# Designing a minibinder against glycine cleavage system H protein

A lysine in a loop between two strands is the landmark of this site on glycine cleavage system H protein from Bacteroidota. In H proteins, this lysine carries the lipoyl cofactor.

Target sequence: MELPKDLHYFKEHTWVRIENKTATVGITAFAQKELGEIVYVDLPNVNHNFKQDEVFGSVEAIKTVSDLFMPLSGKIIETNEQLLKEPTLVNSNPFDNGWMVKIEIEDLRETENLLTAEQYAQLNN

Starting binder, 65 residues: SYYDFEEGIYRLILRKMLKRTERKIEATKRELKDAEGDPENRKRLEMKLEALKKFRKIVREVMSQ

Modelled complex:
């Protein structure tokens, strides 16, 4: 699976789609492949705040749990409730229907700490 | 043996996962009690509780293996 070029990436395997002062966050195709079939996604409530690199949730597979690290500081404004019914969307469609949270970005300058698709690919090869 | 040691670590991970999940179930039940009068939030919490119970069942089944 290829890495979308229009996204930003974080070293802890989250991706970010930035749209003005909001962002959509999920995990990469690499991360979900390493975890195997996901059976539960633990996400925070809306209106909670997280700092860049803070754990905001977890992805739970049968033999593995992986923490989810916030790629940009922000407040949760929406969670993907479809993942409560169909957590395997993270496996089958990680960059689209498998999105996890939407945030209101606290500090756009933090984007300088994110990776391009090329940089992320080099780090994980 | 190495296999016995690795199996022991795996069983420990599953046990911790089960305890964490059970704590989340109890926390979600408490949130449901506090969500009276908020039907959209109650629906979300009920979906979350159902998902957690399904996950717990899977972990328990794997542990019994």

The binder's first helix reaches that lysine, target Lys63, and the acidic Asp42 and Glu60. Its second helix lies across target Val39, Tyr40 and Leu84. All structures and binding effects here come from computation, not experiment. Each design is made from the incumbent, the best design so far, and compared with it.

## Alanine 51 to serine and valine 62 to isoleucine

In the second helix, binder Ala51 rests against target Tyr40 and Leu84, and binder Val62 meets target Ile62. The design underperforms in silico and is dropped. It has no reliable placement on the target. Serine's hydroxyl may suit a snug hydrophobic spot poorly, but either change could be responsible.

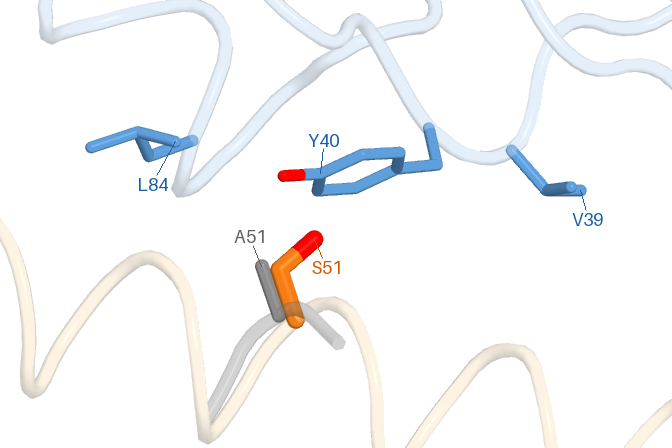
Alanine 51 to serine, with the old side chain gray, the new one orange, and target Val39, Tyr40 and Leu84 blue. These views use one predicted model apiece and draw its polar contacts as dashes; the description keeps to bonds found in a majority of the models.

## Alanine 51 to asparagine

This time only Ala51 changes, replacing the methyl group beside target Tyr40 and Leu84. The result is a poorer predicted binder, so the starting design stays. Its binding geometry is uncertain, but a larger, polar side chain plausibly fits badly here.

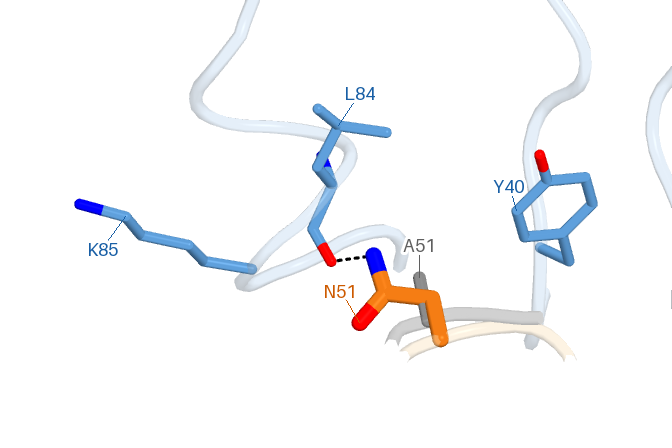
Alanine 51 to asparagine, with target Tyr40, Leu84 and Lys85.

## Tyrosine 10 to phenylalanine

Binder Tyr10, in the first helix, leans on target Lys63. Predicted binding is about the same, and the change is not kept. Phe10 makes the same contact, suggesting that the hydroxyl contributes little.

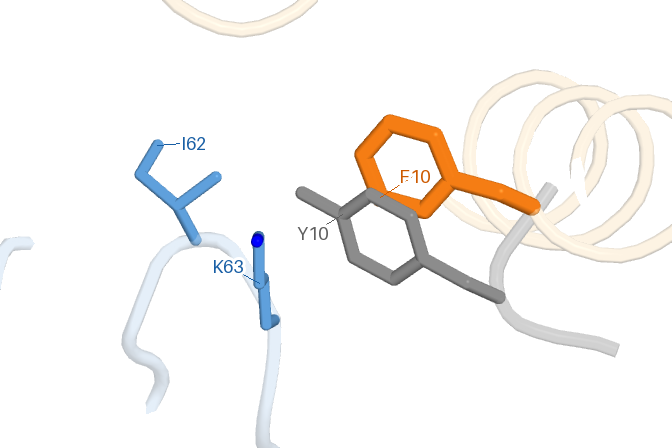
Tyrosine 10 to phenylalanine, with target Ile62 and Lys63.

## Arginine 44 to tryptophan

Binder Arg44, in the second helix, hydrogen-bonds to target Asn45 and touches Glu81. This design outperforms the incumbent by a wide margin in silico and replaces it.

Trp44 lies against target Asn45, Thr79, Glu81 and Leu84, and its broad, rigid ring probably buries this patch better than a flexible arginine. Elsewhere, binder Ile13 now meets target Lys63, binder Arg20 reaches target Val65, and binder Asn41 hydrogen-bonds to target Asn45.

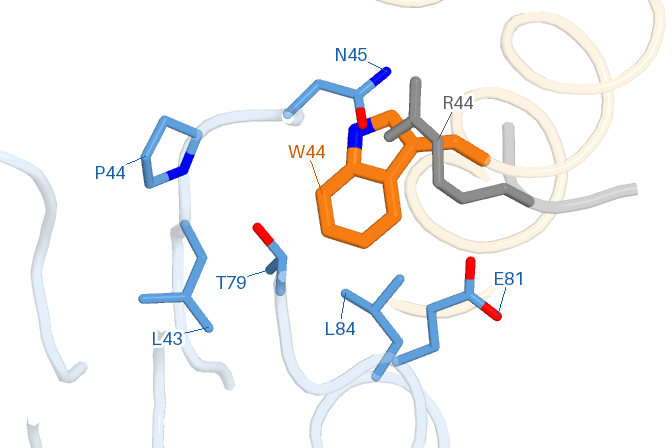
Arginine 44 to tryptophan, with target Leu43, Pro44, Asn45, Thr79, Glu81 and Leu84.

## Asparagine 41 to methionine and isoleucine 58 to leucine

In the incumbent's second helix, Asn41 hydrogen-bonds to target Asn45 and Ile58 touches target Val39. The design is expected to be a stronger binder, and both changes carry forward.

Met41 rests against target Asn45, while Leu58 spans target Val39 and Ile62. Binder Trp44 trades its packing against Asn45 for a hydrogen bond, binder Lys48 bonds to the target Leu43 backbone, and binder Lys24 settles against target Asp42. Binder Ile13 and Met17 lose their respective contacts with target Lys63 and Val65. The second helix may sit better overall, though neither change can be credited alone.

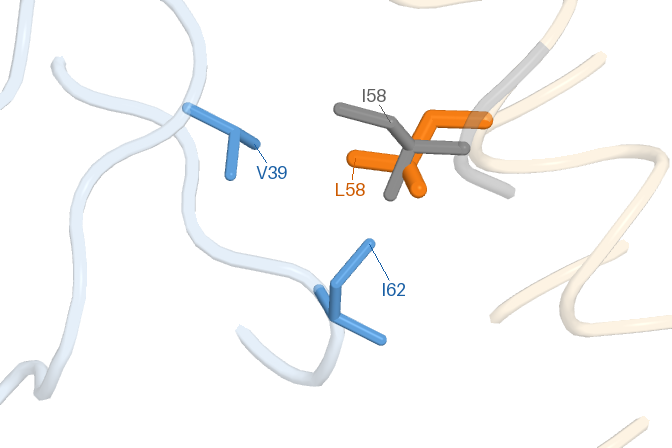
Isoleucine 58 to leucine, with target Val39 and Ile62.

## Glutamate 31 to asparagine

Binder Glu31, in the first helix, only grazes target Asn45. The change gives a poorer predicted binder and is discarded. Asn31 is just as peripheral, so the contacts do not explain the loss.

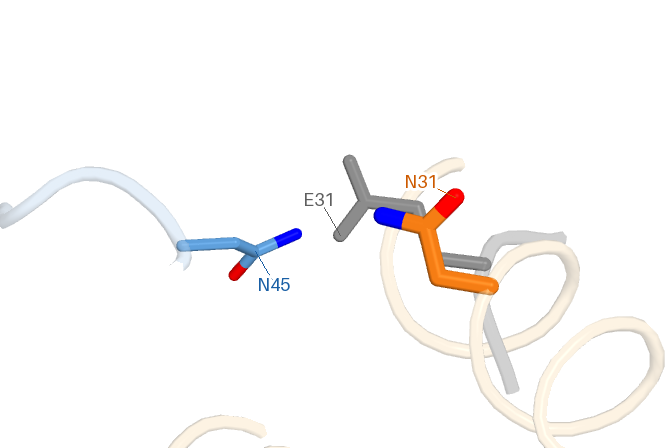
Glutamate 31 to asparagine, with target Asn45.

## Lysine 24 to tyrosine

From the first helix, binder Lys24 forms salt bridges with target Asp42 and Glu60. In silico, the design underperforms badly, and lysine stays. No dependable complex emerges, probably because a neutral ring cannot replace a positive charge between these carboxylates.

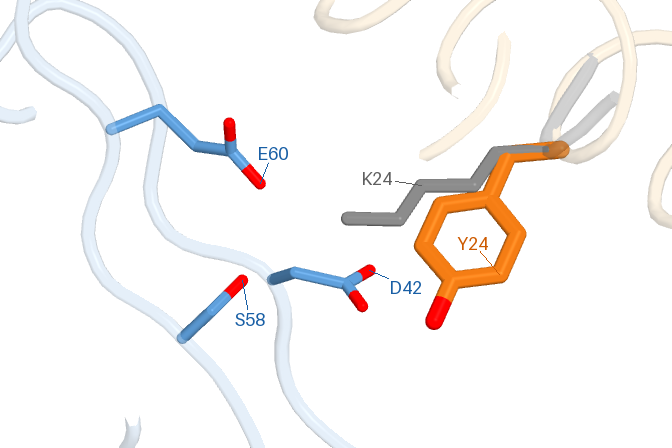
Lysine 24 to tyrosine, laid onto the earlier design's pose, with target Asp42, Ser58 and Glu60.

## Tryptophan 44 to tyrosine

Binder Trp44 covers target Leu43, Thr79, Glu81 and Leu84 and hydrogen-bonds to Asn45. The design is expected to be a much weaker binder and is set aside.

Tyr44 retains only Glu81 and Leu84, and binder Arg20, Met41 and Met47 lose their respective contacts with target Val65, Asn45 and Glu81. Aromatic character alone seems insufficient without the indole's breadth and hydrogen-bonding geometry.

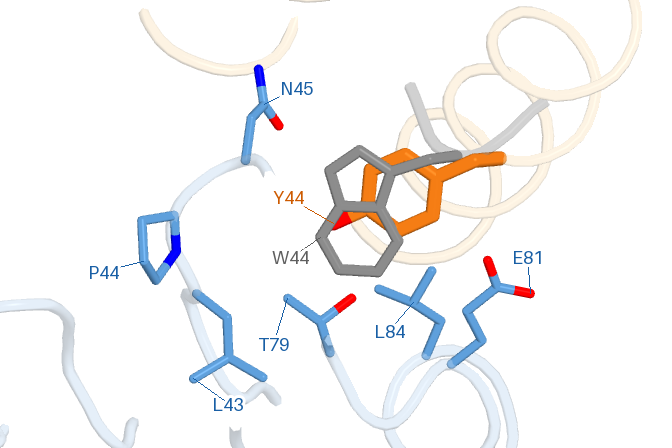
Tryptophan 44 to tyrosine, with target Leu43, Pro44, Asn45, Thr79, Glu81 and Leu84.

## Methionine 41 to tryptophan

Binder Met41 lies against Asn45 in a target loop. A far poorer predicted binder results, so methionine remains. The variant cannot be placed with confidence. A rigid indole may crowd a loop that flexible methionine can adapt to.

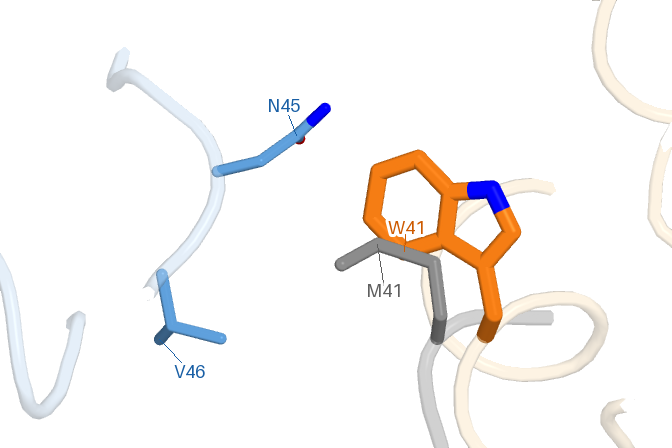
Methionine 41 to tryptophan, with target Asn45 and Val46.

## Alanine 51 to phenylalanine

Binder Ala51 still sits against target Tyr40 and Leu84. This design greatly underperforms the incumbent in silico and is dropped. Its position on the target is unresolved. Since hydrophobic phenylalanine and polar asparagine both lose ground, limited room is the likely common cause.

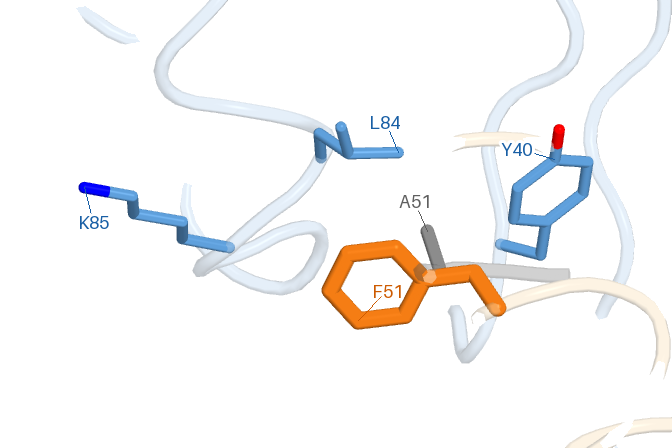
Alanine 51 to phenylalanine, with target Tyr40, Leu84 and Lys85.

## Arginine 20 to glutamate and leucine 45 to tyrosine

Binder Arg20, in the first helix, forms a salt bridge with target Glu60 and touches Val65. Binder Leu45, in the second, merely brushes target Asn45. The pair yields a much poorer predicted binder and is not kept. No trustworthy arrangement is found. Repulsion between the new glutamate and target Glu60 is plausible, but the tyrosine may also contribute.

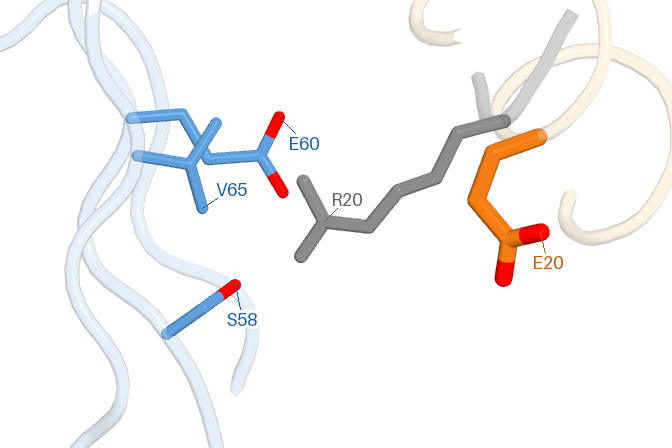
Arginine 20 to glutamate, with target Ser58, Glu60 and Val65.

## Glutamate 31 to aspartate and alanine 51 to valine

Binder Glu31 skims target Asn45, while binder Ala51 nestles against target Tyr40 and Leu84. The design is expected to be a far weaker binder, and the incumbent stands. There is no clear binding mode. Branched valine may be too bulky, but changes at both positions have already underperformed separately, so the blame cannot be assigned.

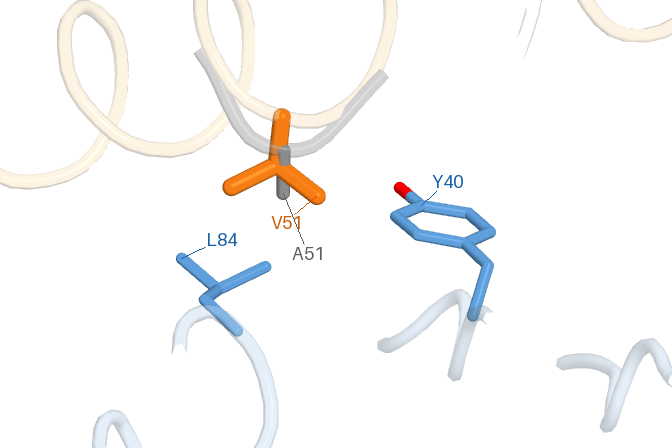
Alanine 51 to valine, with target Tyr40 and Leu84.

## Isoleucine 13 to histidine

Binder Ile13, in the first helix, has only marginal contact with target Lys63. The design outperforms the incumbent in silico and takes its place.

His13 hydrogen-bonds to the backbone of target Ile62 and Lys63 and lies against Lys63 and Thr64. Its imidazole can engage exposed backbone groups as isoleucine cannot. This apparently outweighs the lost contacts of binder Tyr10 with target Lys63 and binder Arg20 with target Val65.

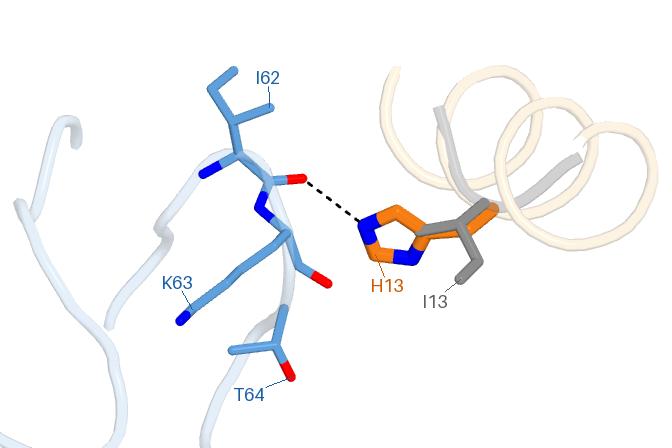
Isoleucine 13 to histidine, with target Ile62, Lys63 and Thr64.

## Tyrosine 10 to phenylalanine and lysine 24 to arginine

Binder Tyr10 now hardly reaches target Ile62, and binder Lys24 bridges target Asp42 and Glu60. Together the changes make a better predicted binder, which becomes the incumbent.

Phe10 settles against target Ile62. Arg24 keeps the salt bridges and adds a hydrogen bond to target Ser58, as its broad guanidinium group allows. The earlier neutral result for phenylalanine points toward arginine as the cause, but that comparison uses a different background and cannot settle the matter.

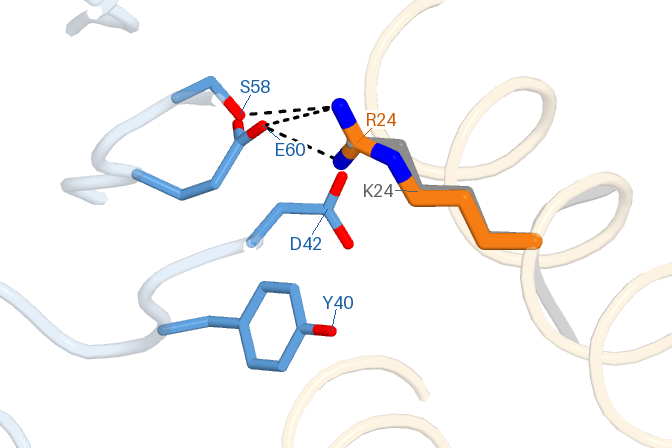
Lysine 24 to arginine, with target Tyr40, Asp42, Ser58 and Glu60.

## Methionine 17 to tyrosine

Binder Met17, in the first helix, sits loosely beside target Glu60, Ala61, Ile62 and Thr64. The design underperforms sharply in silico and is discarded.

Tyr17 hydrogen-bonds to the backbone of target Ala61 and Thr64 and touches Ile62 and Val65. However, binder Lys48, Phe55 and Val62 lose their respective contacts with target Leu84, Glu60 and Ile62. The ring may gain its local grip by levering the second helix away.

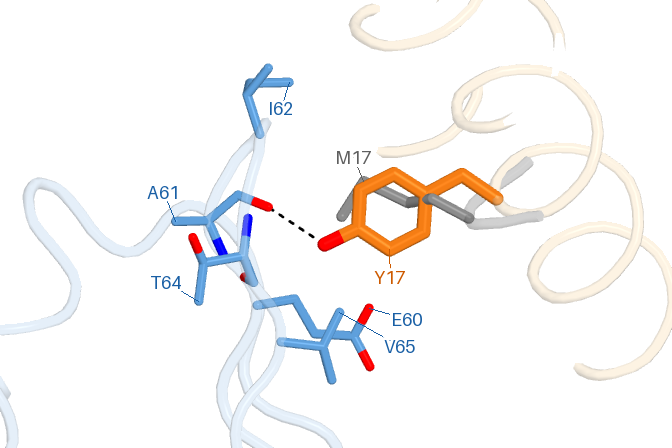
Methionine 17 to tyrosine, with target Glu60, Ala61, Ile62, Thr64 and Val65.

## Phenylalanine 10 to valine and lysine 48 to glutamine

Binder Phe10 touches target Ile62. Binder Lys48, in the second helix, forms a salt bridge with target Asp42, bonds to the Leu43 backbone and lies along Leu84. The result is a far poorer predicted binder, and neither change is kept.

Val10 makes no consistent contact, and Gln48 only brushes its surroundings. The hydrogen bonds from binder Arg24 to target Ser58 and binder Trp44 to target Asn45 disappear, although binder His13 gains one to the target Thr64 backbone and binder Met47 reaches target Leu84. Lost reach at position 10 and lost charge at 48 could both matter.

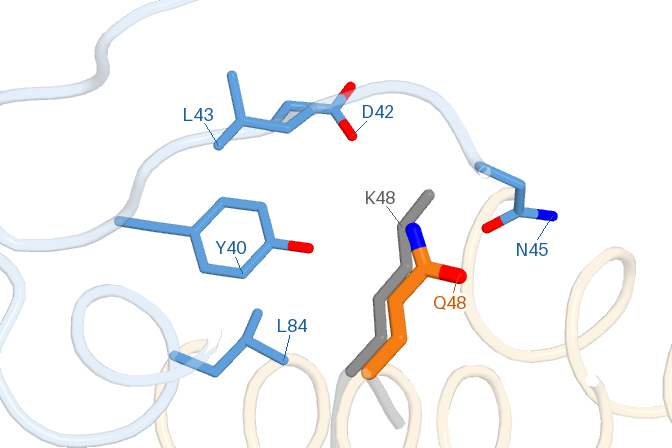
Lysine 48 to glutamine, with target Tyr40, Asp42, Leu43, Asn45 and Leu84.

## Arginine 24 to methionine

Binder Arg24 pairs with target Asp42 and Glu60 and hydrogen-bonds to Ser58. With methionine, the design is expected to be a much weaker binder, so arginine stays.

Met24 scarcely engages either acid, and binder Trp44 and Lys48 lose contacts with target Leu43, as binder Met47 does with target Lys85. Together with the tyrosine result, this suggests that position 24 needs positive charge.

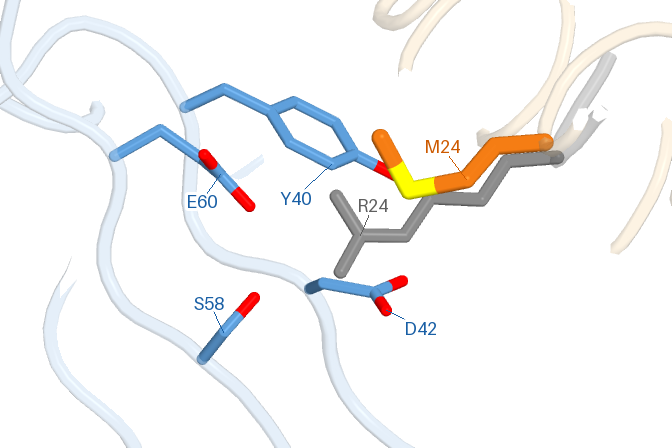
Arginine 24 to methionine, with target Tyr40, Asp42, Ser58 and Glu60.

## The resulting design

The best design overall combines tyrosine 10 to phenylalanine, isoleucine 13 to histidine, lysine 24 to arginine, asparagine 41 to methionine, arginine 44 to tryptophan and isoleucine 58 to leucine. It is a far better predicted binder than the starting design, and its interface is modelled with confidence.

Final sequence: SYYDFEEGIFRLHLRKMLKRTERRIEATKRELKDAEGDPEMRKWLEMKLEALKKFRKLVREVMSQ

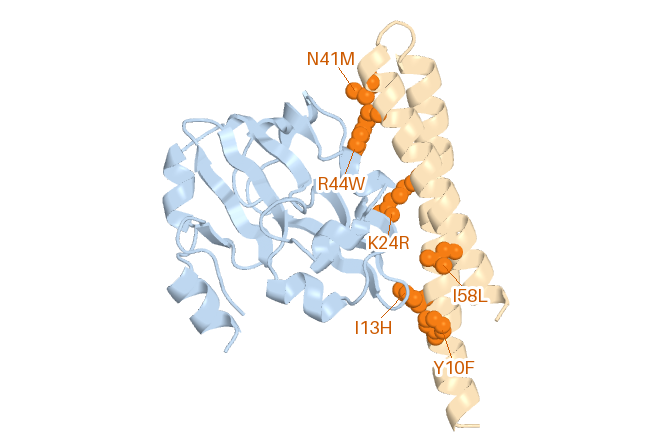
The whole final complex, with the target pale blue, the binder pale orange and the side chains that differ from the start as orange spheres.

## What this target wants from a binder

On the binder's second helix, the predictions favor tryptophan at 44, covering target Leu43, Thr79, Glu81 and Leu84 and bonding to Asn45, and a small alanine at 51 against target Tyr40 and Leu84. Binder Leu52, Phe55, Leu58 and Val62 extend the hydrophobic face over target Val39, Tyr40 and Ile62.

Opposite target Asp42 and Glu60, they favor positive charge, most clearly at binder position 24, with Arg20 and Lys48 as likely support. At the target's lysine loop, they favor histidine at binder position 13 for backbone hydrogen bonding, and accept an aromatic ring at 10.

They disfavor neutral residues at binder position 24, side chains larger than alanine at 51, a smaller ring at 44, bulky aromatics at 17 or 41, and asparagine at 31. New local contacts appear to help most when both helices stay seated on the target.